A nanobody against pyroglutamyl-peptidase I

The target was pyroglutamyl-peptidase I from Erysipelothrix sp., an enzyme that removes pyroglutamate from the amino terminus of peptides.

Target sequence: MKKILISAFDIFGNNAANSSQLVLEQLTENQNLKMVLVPTVRQKSFETLKPFLDEAEIVICLGMASNRDKISLERVAINVDDFRIEDNEGNKPSNQAIIDGGPTAYFSTLPLIDIQSRLESLKIPVEISNSAGTFVCNHLMYQVAHYFQNTKPNGFIHLPSTDKMSLEEMTEAITVVINNI

The site centred on a strand running from target K34 to L37. Beside it lay helical residues, including Q21, L24, E25, K44, T48 and F52, and loop residues, including D10, I11, E29, N88 and E89. The binder was a 124-residue nanobody, numbered here sequentially rather than by an antibody scheme.

Starting sequence: QVQLVESGGGLVQPGGSLRLSCAASGFTVSKYTMAWFRQAPGKEREGVSWLQRNSDSATYVDSVKDRFTISRHNANNTVYLQMNMLKPEDTAIYYCAAVKLIIGTVSERSMTYWGQGTQVTVSS

Predicted structure:
Amino acid sequence: MKKILISAFDIFGNNAANSSQLVLEQLTENQNLKMVLVPTVRQKSFETLKPFLDEAEIVICLGMASNRDKISLERVAINVDDFRIEDNEGNKPSNQAIIDGGPTAYFSTLPLIDIQSRLESLKIPVEISNSAGTFVCNHLMYQVAHYFQNTKPNGFIHLPSTDKMSLEEMTEAITVVINNI
Amino acid sequence: QVQLVESGGGLVQPGGSLRLSCAASGFTVSKYTMAWFRQAPGKEREGVSWLQRNSDSATYVDSVKDRFTISRHNANNTVYLQMNMLKPEDTAIYYCAAVKLIIGTVSERSMTYWGQGTQVTVSS
């Protein structure tokens, strides 16, 4: 089994919970699975994950998108910080590059079509999304992709809030991803 | 059922010492990131020290470094905070907390389980 690094974000904004954190806490322990909680803070999200990146063979970042009702497989991260709300340390960049001089975008290098097909066969609502937003989730996705320069599989999966999809269904979905990647 | 029970708080003079205990039940302390937080009067609850899951490596905030020592005793399923050279600014309610994830910075937002707290008062 490949060494998988999987991350989630802590609670942010006015939310009572973060479905990405709840899912990670429900996953079955596995010696090849490293589970990291990152702060919902612009640069610190990546800084927290960075010490674990070189050992990982695959990186999957999870986050919550409370306005969605499907699991969203993010196709692309763009080189823009444009925060609609403050992050957990008060940062609110407007239309700023994540990395000055970096590429405009990075595609996910996860096998999105295979993941989508597997989740659809289990009747789990899933979509491929063409915008991860411009908040901390997109920031982390871009930074991890930039770090690897397409040399290791990496990507981002947005989860709905628990009022839109059950924790059990989301946990099943992520378990399927981990076991088949 | 998960429980965290703190003990060992009390009144102590400046320069004194206390040892706080956090007895855990319902999970194994070595498999969780274990942390101590404190809340001074009128202030937000802040992280003080933590031990990552599956690790004995301890982390401390600067204000307590070299004065406080966090430790994990697996046989008793207990985490300790040894507090030395106590100062009036260490006066707070101290809380034990746990999460089943590796964390980068201890944050109230990242913890799943909490104890009820134990009062520490440093006063002349």

All structures were computed, and every verdict on binding rested on a prediction of the interface, not a measurement.

At the start, the nanobody met the target mostly through CDR3, where L101, I102 and I103 lay along the strand, flanked by K100, R109, S110 and T112. From CDR2, R53 formed a salt bridge with target E29. Each step made substitutions in the incumbent, the best design up to that point, and was judged against it.

1. K31->Q in CDR1 and L101->F in CDR3 together underperformed the starting design in silico. Binder K31 had only grazed target E29, whereas glutamine packed against it and hydrogen-bonded to its backbone. Phenylalanine kept the leucine's partners, target L24, E25, M35 and L37. However, the pose shifted, and despite new contacts from R53 and I103, binder I102 lost its packing on target K34 and V36 and its backbone hydrogen bond to L37. The larger ring may have pushed the loop off the strand, though neither substitution was tested alone.

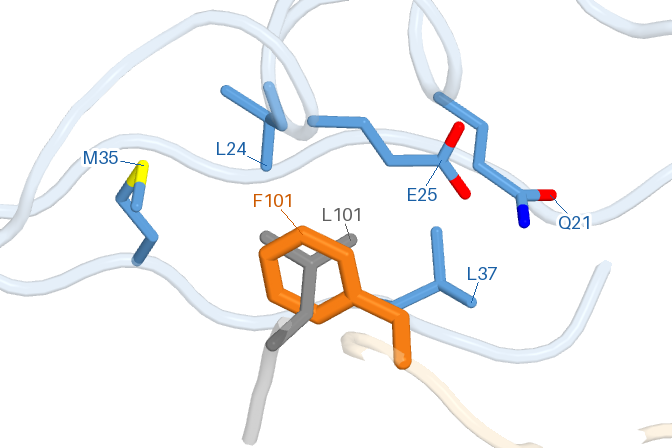
L101->F beside target Q21, L24, E25, M35 and L37, with the old side chain gray, the new one orange and target residues blue. These views use one predicted model apiece and draw its polar contacts as dashes; the description keeps to bonds found in a majority of the models.

2. L101->Q with S110->Q was predicted to weaken binding greatly. The model could no longer place the nanobody with confidence, so there were no new contacts to read. Binder L101 had rested on a largely hydrophobic patch, and S110 had made a backbone hydrogen bond with target Q21. A polar amide was plausibly a poor match for that patch, but the longer side chain at 110 could also have contributed.

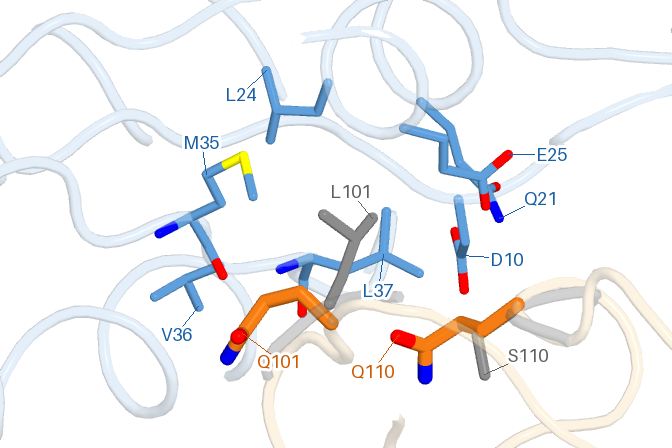
L101->Q and S110->Q laid onto the incumbent's pose, near target D10, Q21, L24, M35 and L37.

3. L101->N with S110->R made the nanobody much less likely to bind, by the model. Again no reliable pose emerged. Asparagine resembles leucine in shape, but burying its amide against target L24, M35 and L37 would cost hydrogen bonds to water. Arginine, meanwhile, needed far more room than the serine near target Q21. Either could have been responsible.

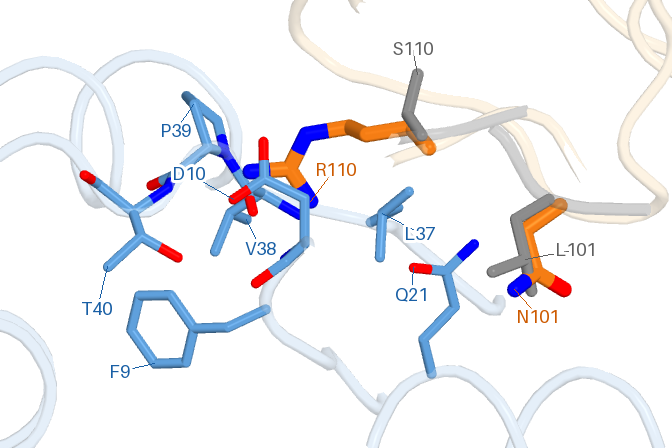
L101->N and S110->R superimposed on the incumbent's pose, near target D10, Q21, L37 and P39.

4. I102->V with R109->K was expected to reduce affinity sharply. Both were conservative substitutions, yet the placement became uncertain. Binder I102 had packed against target K34, V36 and F52 while its backbone paired with M35 and L37. Binder R109 had lain against target D10, I11 and N88, hydrogen-bonding to the I11 backbone. Valine has less reach than isoleucine, and lysine lacks arginine's flat, multi-donor guanidinium group, so either contact might have suffered.

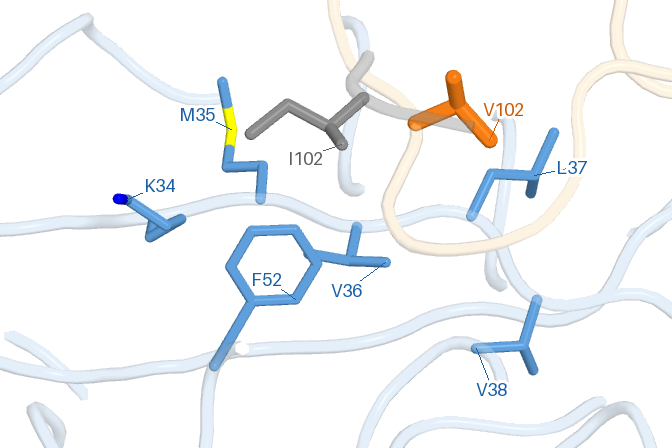
I102->V laid onto the incumbent's pose, with target K34 to V38 and F52.

5. S110->A was predicted to be harmless, but no improvement, and the incumbent stayed. The hydrogen bond to target Q21 survived, as it used the binder's backbone and did not need the serine hydroxyl. Nearby, binder K100 gained packing on target E25, while R109 lost its packing on I11. Position 110 apparently accepted a small side chain, polar or not.

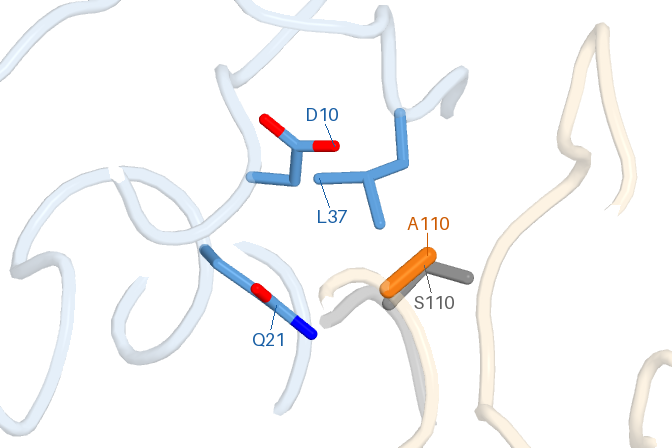
S110->A with target D10, Q21 and L37.

6. K100->R outperformed the incumbent in silico and was carried forward. Lysine had simply packed against target E29. Arginine kept that contact, formed a salt bridge with E29 and hydrogen-bonded to the backbone of target E25 and L27. Its guanidinium group can donate hydrogen bonds in several directions, which probably suited this cluster of acceptors. The gain came even though binder S110 lost its bond to target Q21 and R109 its packing on I11.

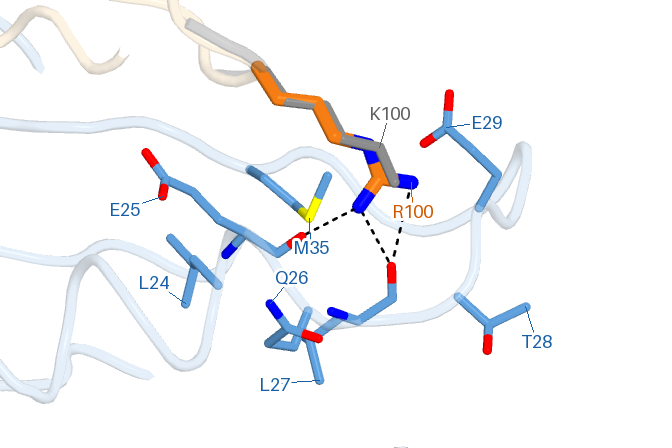
K100->R beside target L24 to E29 and M35.

7. Q52->E, in the binder's CDR2, left predicted binding essentially unchanged and was not kept. Neither the glutamine nor the glutamate made lasting contact with the target, so the added charge presumably had little to attract or repel.

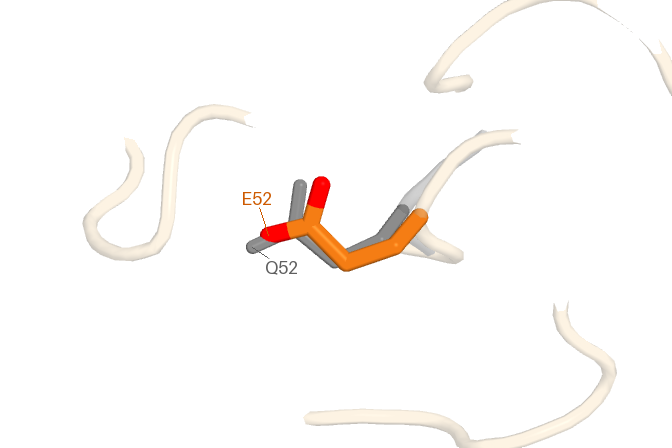
Q52->E, with no target residue close enough to be drawn.

8. L101->W with S110->Y was predicted to be very harmful. No dependable pose remained. Binder L101 had fitted against target L24, E25, M35 and L37, and S110 by now only brushed D10, Q21 and L37. Two large aromatic rings may have overfilled this part of the interface. As with phenylalanine in step 1, extra hydrophobic bulk at 101 brought no evident benefit, although a second substitution again clouded the reading.

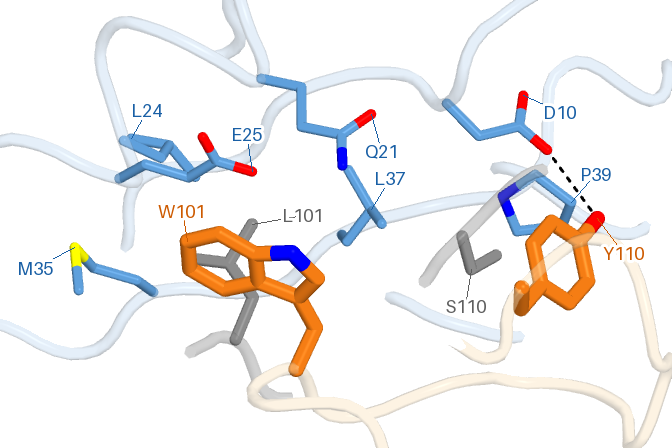
L101->W and S110->Y among target D10, Q21, L24, E25, M35, L37 and P39.

9. K31->I with L101->K underperformed the incumbent by a wide margin in silico. The model found no convincing placement. Binder K31 had made only slight contact with target E29, which made position 101 the likelier cause. Although acidic target E25 bordered the leucine's patch, lysine would have brought a charge among L24, M35 and L37, where losing its water would be costly.

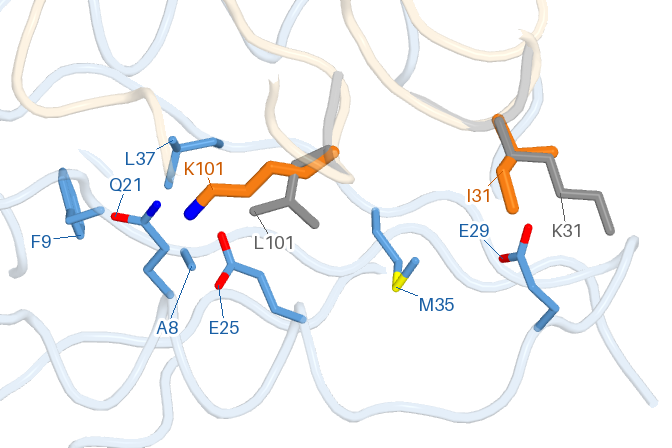
L101->K and K31->I laid onto the incumbent's pose, near target Q21, E25, E29, M35 and L37.

10. L101->E with I103->L was expected to reduce affinity severely. This variant also lacked a trustworthy pose. Glutamate would have put a negative charge on the hydrophobic patch and next to target E25. Leucine at 103 preserved hydrophobicity but changed the branching of a side chain that had packed on target L37. The glutamate seemed the stronger suspect, though the pair could not be separated.

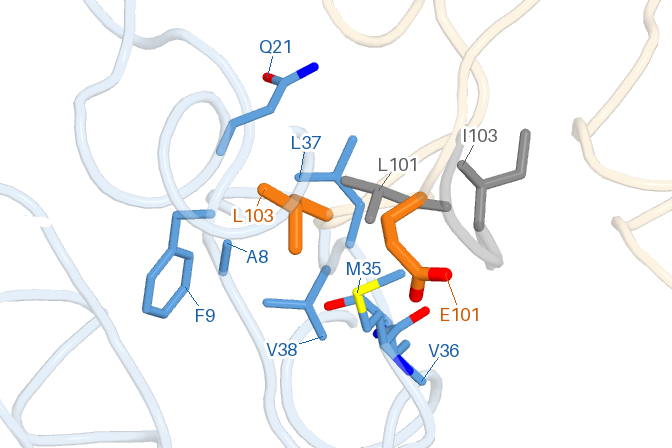
L101->E and I103->L superimposed on the incumbent's pose, near target Q21 and M35 to V38.

11. I103->P was predicted to weaken binding. Isoleucine had packed against target L37, which proline hardly reached. The loop's contacts also rearranged. Binder G104 and R109 gained backbone hydrogen bonds with target L37 and I11, respectively, and V99 met E25. However, binder R100 lost its packing and salt bridge with target E29, and I102 lost K34. Proline's constrained backbone may have disturbed neighbours on top of the loss at 103 itself.

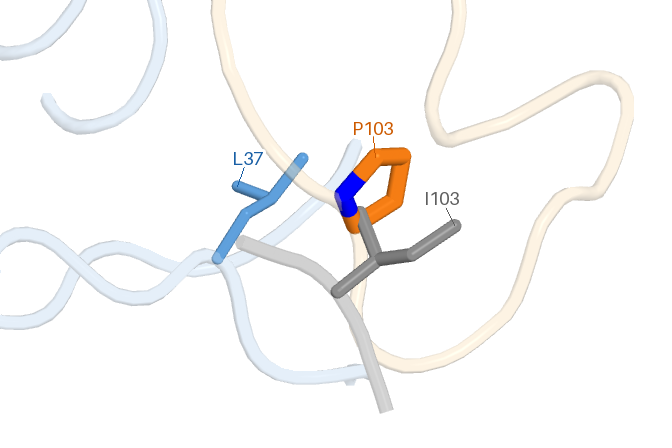
I103->P beside target L37.

12. With I103->T, the nanobody was less likely to bind, by the model. Threonine still packed on target L37, while binder G104 gained a backbone hydrogen bond to L37 and T105 packed on target P39. These contacts did not explain the decline. One possibility, consistent with the proline result, was that L37 was better covered by a larger nonpolar side chain.

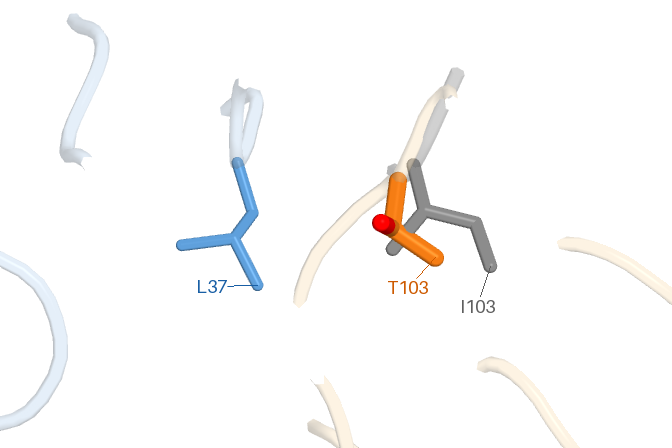
I103->T beside target L37.

13. S55->D in CDR2 with T105->E in CDR3 was expected to enhance affinity, and this design became the incumbent. Binder position 55 had no persistent target contact before or after. Threonine at 105 had just skimmed target P39, whereas glutamate formed a salt bridge with target K44, although it also came near the like-charged E89. The salt bridge was the most plausible source of the gain, but neither substitution was tried alone.

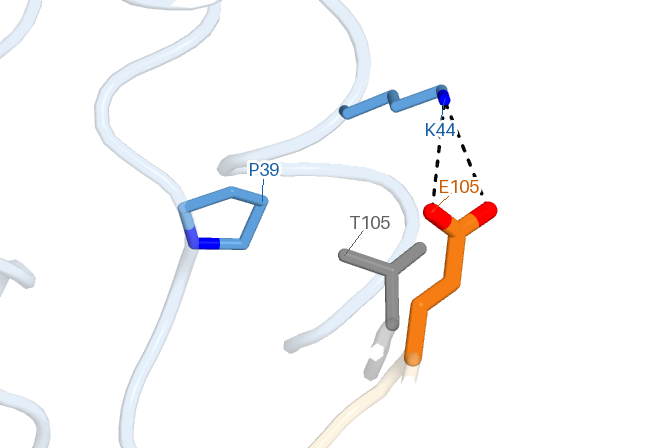
T105->E with target P39 and K44.

14. R109->Q was predicted to be highly harmful. Arginine had packed against target D10 and N88 and hydrogen-bonded to the backbone of I11; with glutamine, the model could not settle on a pose. This single substitution showed that the prediction depended heavily on R109. Lysine had kept the charge in step 4, also without a reliable pose, so arginine's reach and shape may have mattered too, though that step included I102->V.

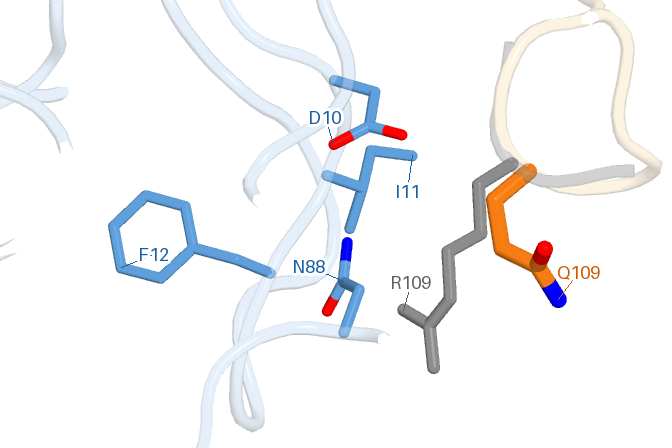
R109->Q laid onto the incumbent's pose, with target D10, I11, F12 and N88.

15. G104->D greatly underperformed the incumbent in silico. Glycine had lightly touched target L37 and T48. Aspartate packed on T48, and binder E105 no longer sat close to target E89, so the contacts alone looked favourable and did not account for the result. The loop may have needed glycine's backbone freedom, or the carboxylate may have been partly buried without a partner.

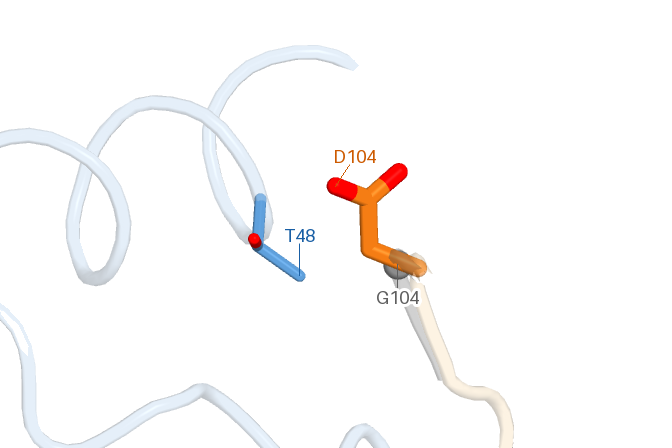
G104->D beside target T48.

16. K31->H with R100->H was predicted to weaken binding drastically. The nanobody's position became uncertain. Both original residues had packed against target E29, and binder R100 had also supplied a salt bridge there and hydrogen bonds to the E25 and L27 backbone. Histidine, shorter and mostly neutral at physiological pH, was unlikely to reproduce that network, though the change at 31 may have added to the loss.

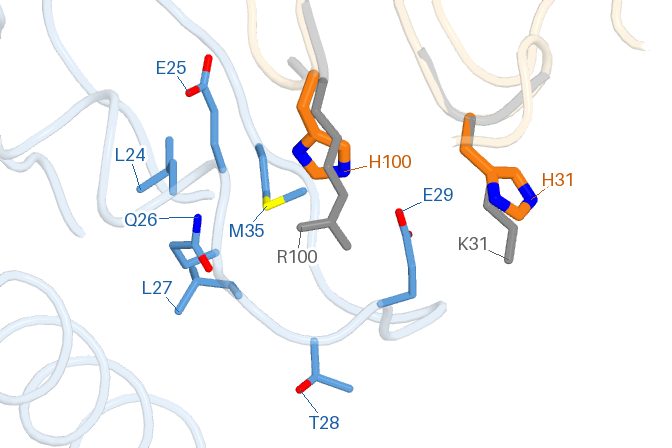
R100->H and K31->H laid onto the incumbent's pose, with target L24 to E29 and M35.

17. R100->I left the nanobody far less likely to bind, by the model. The pose changed, with isoleucine packing on target L24, M35, V36 and L37, largely the surface that binder L101 had occupied. Arginine's bonds to target E25, L27 and E29 were gone. A long, positive side chain at 100 had probably helped hold the loop in register, which a hydrophobic one could not do.

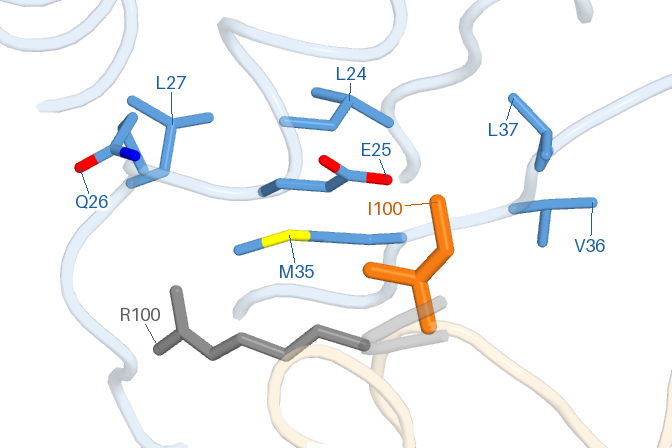
R100->I with target L24 to L27 and M35 to L37.

The best design overall came from step 13 and carried S55->D, K100->R and T105->E. It far outperformed the start in silico, although its predicted interface was only moderately confident.

Final sequence: QVQLVESGGGLVQPGGSLRLSCAASGFTVSKYTMAWFRQAPGKEREGVSWLQRNDDSATYVDSVKDRFTISRHNANNTVYLQMNMLKPEDTAIYYCAAVRLIIGEVSERSMTYWGQGTQVTVSS

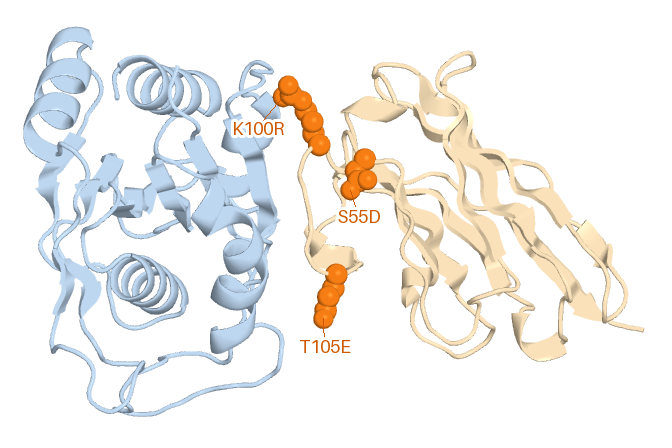
The final complex, with the target pale blue, the binder pale orange and side chains that differ from the start as orange spheres.

For this target, the predictions favoured a hydrophobic CDR3 segment along the strand, with charged anchors around it. At the centre, binder L101 covered target L24, M35 and L37; I102 paired with the strand's backbone and packed on V36 and F52; and I103 covered L37. The preferences at 101 and 102 were less certain, since those positions were only changed alongside others. Around this core, the model favoured arginine at 100 for target E29 and the nearby backbone, arginine at 109 for the loop at target D10 and I11, and probably glutamate at 105 for target K44. Binder R53 and T112 also engaged target E29 and E25 but were never varied.

The predictions argued against polar, charged or aromatic residues at 101, proline or threonine at 103, aspartate in place of G104, and replacing either CDR3 arginine. Position 110 tolerated alanine, while larger residues there appeared only in poorly performing pairs.